The nanobody covered two features on the surface of an Amphi-Trp domain-containing protein from Burkholderiales: an N-terminal strand rich in acidic and aromatic residues, and a helical face on which arginines bordered a partly hydrophobic patch. All structures and binding effects described here were computed, and none was measured.

Target sequence: MSGEEDFFAPPAFKPEQALLTLKRHLRDLRALQNRGDSFLLQGQVVLEFSLADGCLQARLAKRPAQRPEWDLKLCKNSADVRSLQDEIKRRLARWTDESQ

Starting nanobody sequence: QVQLQESGGGLVQPGGSLRLSCAASGFTFSDSALSWVRQAPGEGREWVSYIDYDEFGIYYADSVKGRFTIARDNVKNTLYLLMDSLKSDDTAVYYCARSRGDESYDGVRIRIDVWGQGTQVTVSS

The two are predicted to dock like this:
């Protein structure tokens, strides 16, 4: 019997744990090298993360460069982190598409 | 057919540990959220923990927070509940459940559409 068993879990976004989970997923992406709370593509920092005020904050390079322009993202919940991960994967795919 | 089969229950002393497993079949495990729910004798069902398919949403009831750990293995289609520092109040039948979580600012509403058969955990001095 389904539909009668609804439960509610109160807000529990923990940006520290979310960052650890995100970093684990990003380490599975072969092109990225993890250095602390930063990730590098071919020696250039393309992602930087920080924690503040109950949020996960991220800088994403618009494109790989020694001094890139940055896009800023703020994550206040799990859905934001999923969107951030999806955007990171989209950028990584563009950055590594060489002969197409 | 969708099936969830729990194992790993048993008798343990207070302060002990157990690891519950739940083998899943008949659906795409890696696309589903999962929960543990328990029911003590003569009591209603108490939700224990929830894990989303990508592990960004992991939630615990206050009664088990810090003592229990939910985990999943999408290769083996298996859900786990690692229970540490067990107390007599943890005595219950533990059910694995296929879930859906609707996240909002106020938390997550967890709906269950498939239940396992349950495994008995007894914590007794």
């Amino acid at each position: 019997m389904s539909g009668e068993e609804d439960f509610f879990a109160p807000p529990a976004f923990k940006p520290e744990q979310a960052l650890l989970t995100l970093k684990r997923h990003l380490r599975d992406l072969r092109a990225l090298q993890n250095r602390g709370d930063s990730f590098l593509l071919q020696g250039q920092v393309v992602l930087e993360f920080s924690l503040a005020d109950g949020c996960l904050q991220a800088r994403l390079a618009k494109r790989p460069a020694q001094r890139p322009e940055w896009d800023l993202k703020l994550c206040k919940n799990s859905a934001d982190v999923r969107s951030l991960q999806d955007e990171i994967k989209r950028r990584l795919a563009r950055w590594t598409d060489e002969s197409q | 057919q969708v099936q969830l089969q729990e194992s790993g229950g048993g008798l343990v002393q207070p302060g002990g540990s157990l690891r519950l497993s739940c083998a899943a079949s008949g659906f795409t495990f890696s696309d589903s959220a999962l929960s543990w729910v328990r029911q003590a004798p003569g009591e209603g069902r108490e939700w224990v923990s929830y894990i989303d398919y990508d592990e960004f949403g992991i939630y615990y009831a206050d009664s088990v927070k810090g003592r229990f750990t939910i985990a999943r293995d999408n290769v083996k289609n298996t859900l786990y509940l690692l229970m540490d520092s067990l107390k007599s109040d943890d005595t219950a039948v533990y059910y694995c459940a296929r879930s859906r979580g609707d996240e909002s600012y106020d938390g997550v509403r967890i709906r269950i559409d498939v239940w396992g058969q349950g495994t008995q955990v007894t914590v007794s001095s």

Residues were numbered sequentially along each chain, not by an antibody scheme. In the starting model, V108, I110 and V112's predecessor at that position, I112, paired the backbone of the binder's CDR3 with target A9, F7 and E5, while framework V37 and W47 lay against target F7. On the helical face, binder F56 occupied the hydrophobic patch, and binder D52, D54 and E103 formed salt bridges with target R82. Each variant was built on and compared with the template, the best design up to that point.

The first variant, D54H with I110L, was predicted to be very harmful. In the template, D54 in CDR2 paired with target R82 and made a backbone hydrogen bond to target H25, while I110 rested on target F7. The variant could not be placed reliably on the target. Loss of the negative charge and altered branching beside F7 were both possible causes.

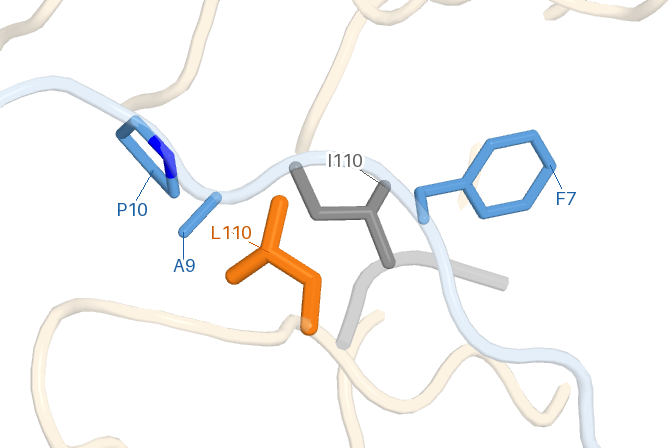
Binder I110L is shown with target F7, A9 and P10, with the old side chain in gray, the new one in orange and target residues in blue. Throughout, dashed lines are the polar contacts of just the one model drawn; a bond that most other predictions lack is treated as absent in the text.

Tyrosines at the same positions, D54Y and I110Y, were also predicted to be highly harmful. No dependable complex emerged. The pair removed a carboxylate from target R82 and put a large ring into the paired strand, where it may not have fitted.

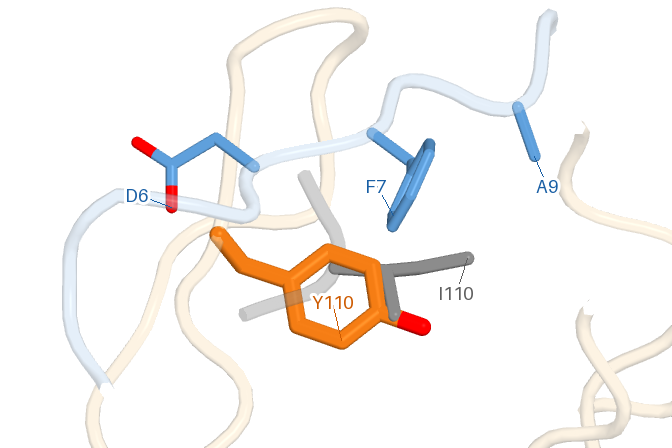
Binder I110Y, laid onto the template's pose, is shown with target D6, F7 and A9.

Combining G57N with R111L was predicted to do severe harm. Binder G57 had only grazed target S78 and R82, whereas R111 had formed a salt bridge with target D6. The binding mode became uncertain, perhaps because leucine could not replace that charge or because CDR2 needed the flexibility of glycine.

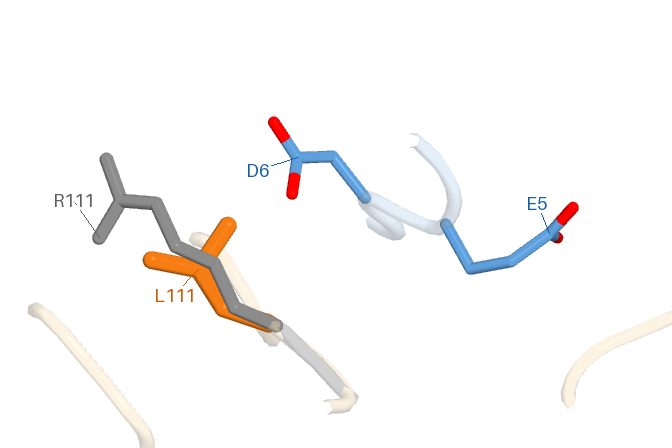
Binder R111L, overlaid on the template's pose, is shown with target E5 and D6.

For D52Y with R109Y, the predicted effect was strongly harmful. Binder D52 had bridged to target R82, and R109 had made glancing contact with target D6, F7 and F8. The new contacts were unresolved, although a bulky neutral ring was plausibly a poor substitute for aspartate beside R82.

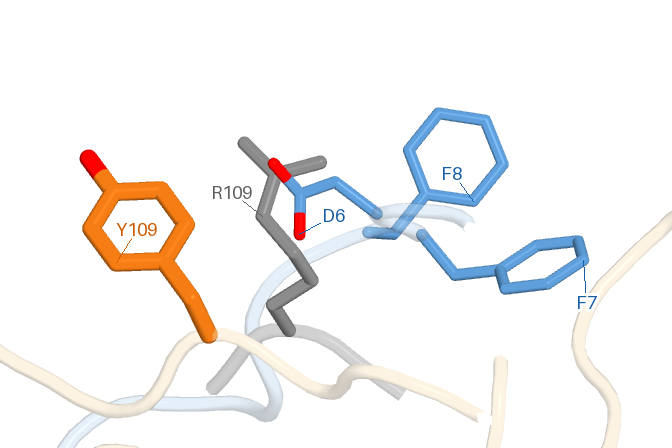
Binder R109Y is shown beside target D6, F7 and F8.

G57Y and R111Y together were predicted to be very harmful. The pair gave up the salt bridge from binder R111 to target D6 and added bulk where glycine had sat near target S78 and R82. Without a trustworthy model of the complex, neither effect could be examined.

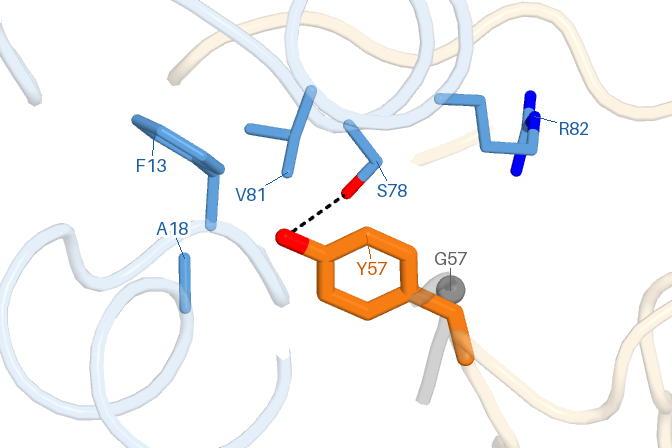
Binder G57Y is shown among target F13, A18, S78, V81 and R82.

The conservative substitutions D52N and R111K were predicted to be severely harmful. Asparagine removed a charge facing target R82, and lysine kept the charge facing target D6 but lacked arginine's broad hydrogen-bonding group. No reliable placement was found, and the contacts did not explain so large an effect.

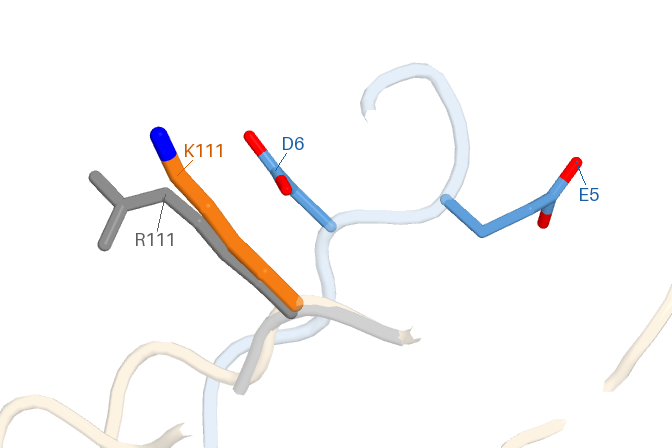
Binder R111K, laid onto the template's pose, is shown with target E5 and D6.

D52W with E103Q was likewise predicted to be highly harmful. Both original acids had paired with target R82, and the variant had no well-defined position on the target. Weaker charge complementarity, crowding by tryptophan, or both could have been responsible.

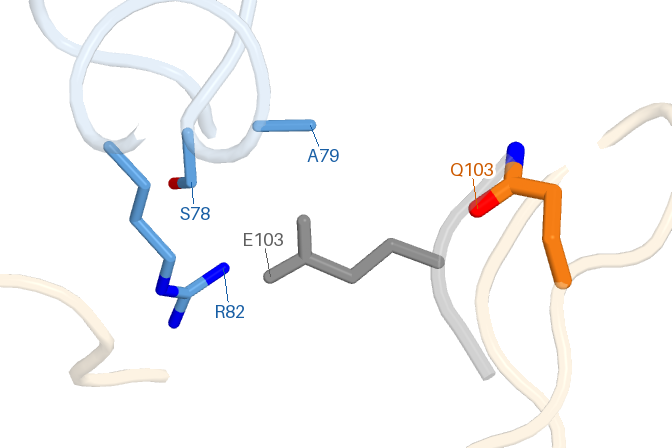
Binder E103Q, overlaid on the template's pose, is shown with target S78, A79 and R82.

D106F and R109M, both in CDR3, were predicted to be harmless but brought no gain, so the template was retained. Binder F106 stayed at the fringe of the interface, as aspartate had, while M109 made closer contact with target D6. The hydrogen bond to target S78 passed from the backbone of binder F56 to binder E103. These two CDR3 positions appeared tolerant of quite different chemistry.

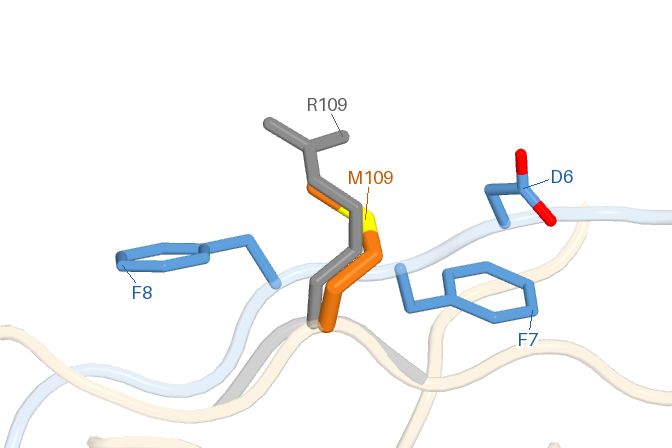
Binder R109M is shown beside target D6, F7 and F8.

Pairing D54Y with R111L was predicted to be very harmful. The substitutions removed charges that had engaged target R82 on the helical face and target D6 on the strand. The complex could not be modelled with confidence, consistent with a role for either salt bridge or both.

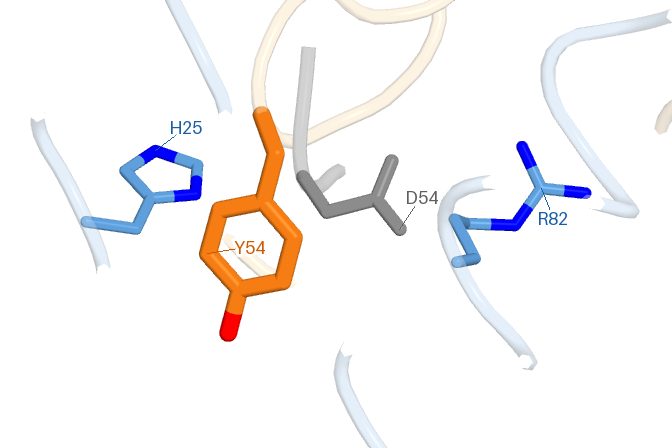
Binder D54Y is shown with target H25 and R82.

A33G with F56Y was predicted to be helpful, and this variant became the template. Binder position 33, in CDR1, had no persistent target contact before or after. Y56 kept the ring's packing against target T21, L22, H25, V81, R82 and Q85 and the backbone hydrogen bond to target S78, and it added a hydrogen bond to Q85. A hydroxyl reaching the polar rim of the patch was a plausible source of the gain, although an indirect effect of A33G was not excluded.

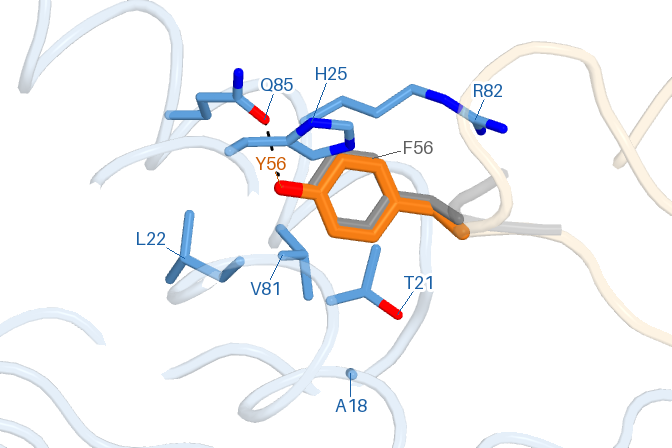
Binder F56Y is shown among target T21, L22, H25, V81, R82 and Q85.

On that background, G107I and I112V were predicted to be helpful and were carried forward. Binder G107 had only skimmed target F8 through P11, whereas I107 packed against F8. V112 preserved isoleucine's backbone pairing with target E5 and its contact with target F7. Binder R45 and V108 gained packing on target F7 and P11, respectively, while binder E103 lost its salt bridge to target R82. Better hydrophobic coverage of the strand may have outweighed that loss.

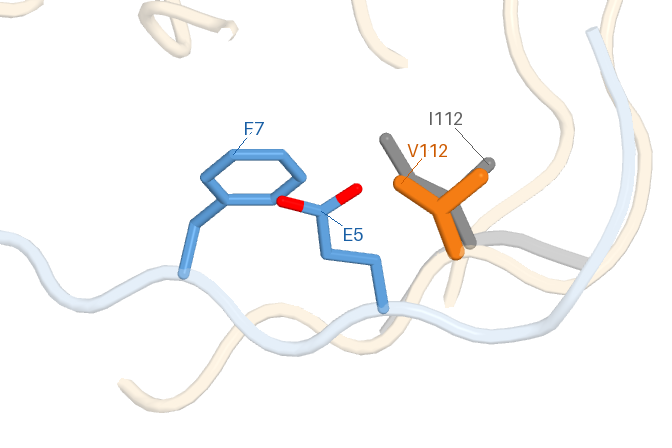
Binder I112V is shown with target E5 and F7.

The prediction for Y53I with I110L was strongly harmful. Binder position 53 lost its faint contact with target R82, and L110 retained both the backbone pairing and the packing with target F7. These small changes in contact did not account for the outcome.

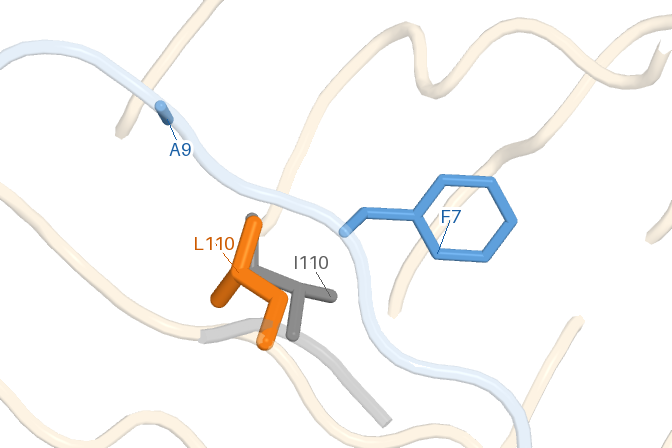
Binder I110L is shown with target F7 and A9.

D54E combined with the reversion Y56F was predicted to be very harmful. Binder E54 kept the salt bridge to target R82, but exchanged the backbone hydrogen bond to target H25 for a hydrogen bond to target Q85. F56 still filled the patch but no longer hydrogen-bonded to target Q85 or S78. New links from binder E103 to target S78 and from binder R111 to target E4 did not compensate, suggesting that the geometry of CDR2 mattered as well as its charge.

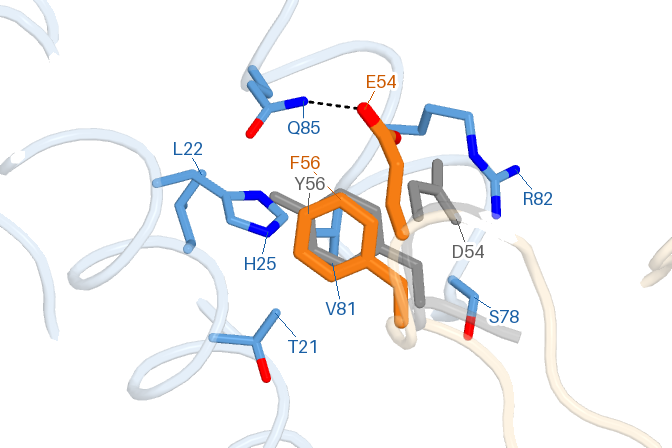
Binder Y56F and D54E are shown with target T21, L22, H25, S78, V81, R82 and Q85.

S104G with D106T was predicted to be harmless, performing about as well as the template, and was not adopted. Both binder positions only brushed target P11 before and after, so there was apparently little to gain or lose.

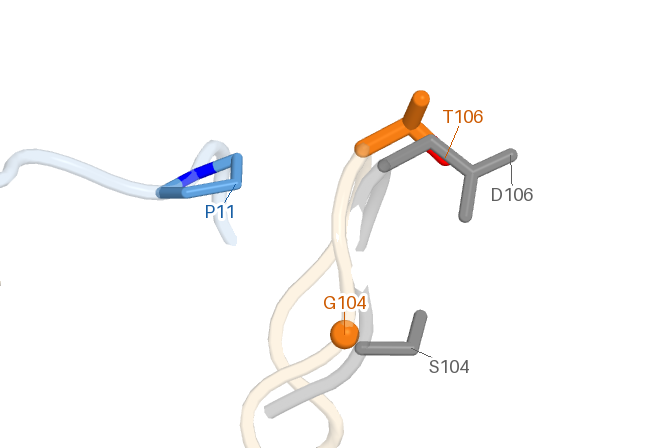
Binder D106T and S104G are shown near target P11.

Severe harm was predicted for D54S with I110L. Binder S54 kept the backbone hydrogen bond to target H25 and lay against target R82, but could not form the salt bridge. L110 again held its contacts with target F7, and binder R111 gained a salt bridge to target E4. The lost charge was one possible cause. However, I110L had now accompanied large losses with three different partners, so the strand may also have favored beta-branched isoleucine.

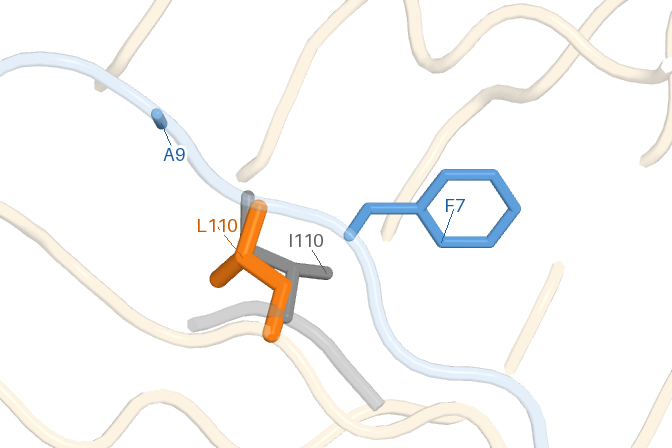
Binder I110L is shown beside target F7 and A9.

D52S with Y105P was predicted to be helpful and gave the next template. Binder S52 replaced the salt bridge to target R82 with a hydrogen bond, while P105, like the tyrosine before it, scarcely met target P11. Binder E103 recovered its salt bridge to R82, and binder Y59 packed on target A12. A charge at position 52 was therefore dispensable in this background. Serine may have left more room around R82, or proline may have stiffened CDR3.

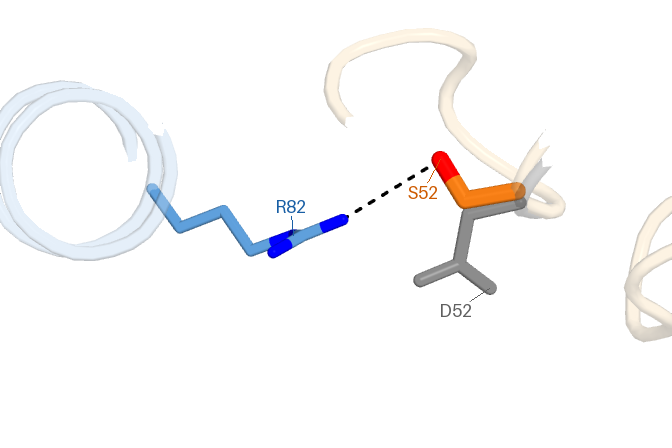
Binder D52S is shown with target R82.

S52R with D54E was predicted to be highly harmful. In the template, both binder residues had engaged target R82, and the variant yielded no credible bound arrangement. A long cationic side chain probably repelled or crowded R82, and the longer acid may have added to the mismatch.

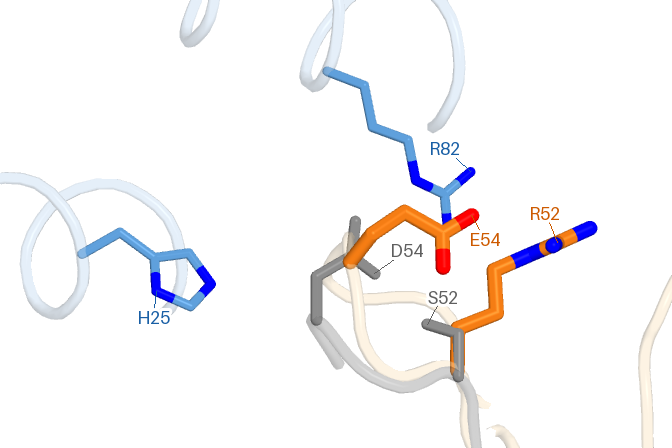
Binder D54E and S52R, laid onto the template's pose, are shown with target H25 and R82.

The best design overall carried A33G, D52S, F56Y, Y105P, G107I and I112V. It was predicted to be far better than the starting nanobody, and its interface was modelled with moderate confidence.

Final nanobody sequence: QVQLQESGGGLVQPGGSLRLSCAASGFTFSDSGLSWVRQAPGEGREWVSYISYDEYGIYYADSVKGRFTIARDNVKNTLYLLMDSLKSDDTAVYYCARSRGDESPDIVRIRVDVWGQGTQVTVSS

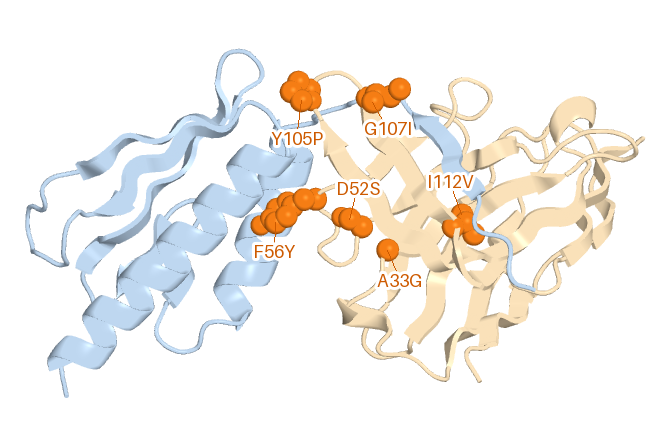
The final complex is shown with the target in pale blue, the binder in pale orange and the side chains that differ from the start as orange spheres.

Because substitutions came in pairs, preferences at single positions remained inferences. Along the target strand, the predictions favored a CDR3 that paired backbone to backbone through the beta-branched V108, I110 and V112. Hydrophobic binder side chains covered the target's rings, with V37, W47 and W115 helping to enclose F7 and I107 resting on F8. Binder arginines met the strand's acids, R45 at target E5 and R111 at target D6, the latter joined by the more replaceable R109.

On the helical face, the predictions favored a binder tyrosine at position 56 to fill the patch and hydrogen-bond to target Q85, with binder E55 facing target R24. Target R82 was best served by aspartate at binder position 54 and a small serine at 52, supported by E103. Peripheral binder positions 104 to 106 tolerated change. The predictions argued against bulky or cationic residues at binder position 52 and against replacing D54, G57, I110 or R111, even with close chemical relatives.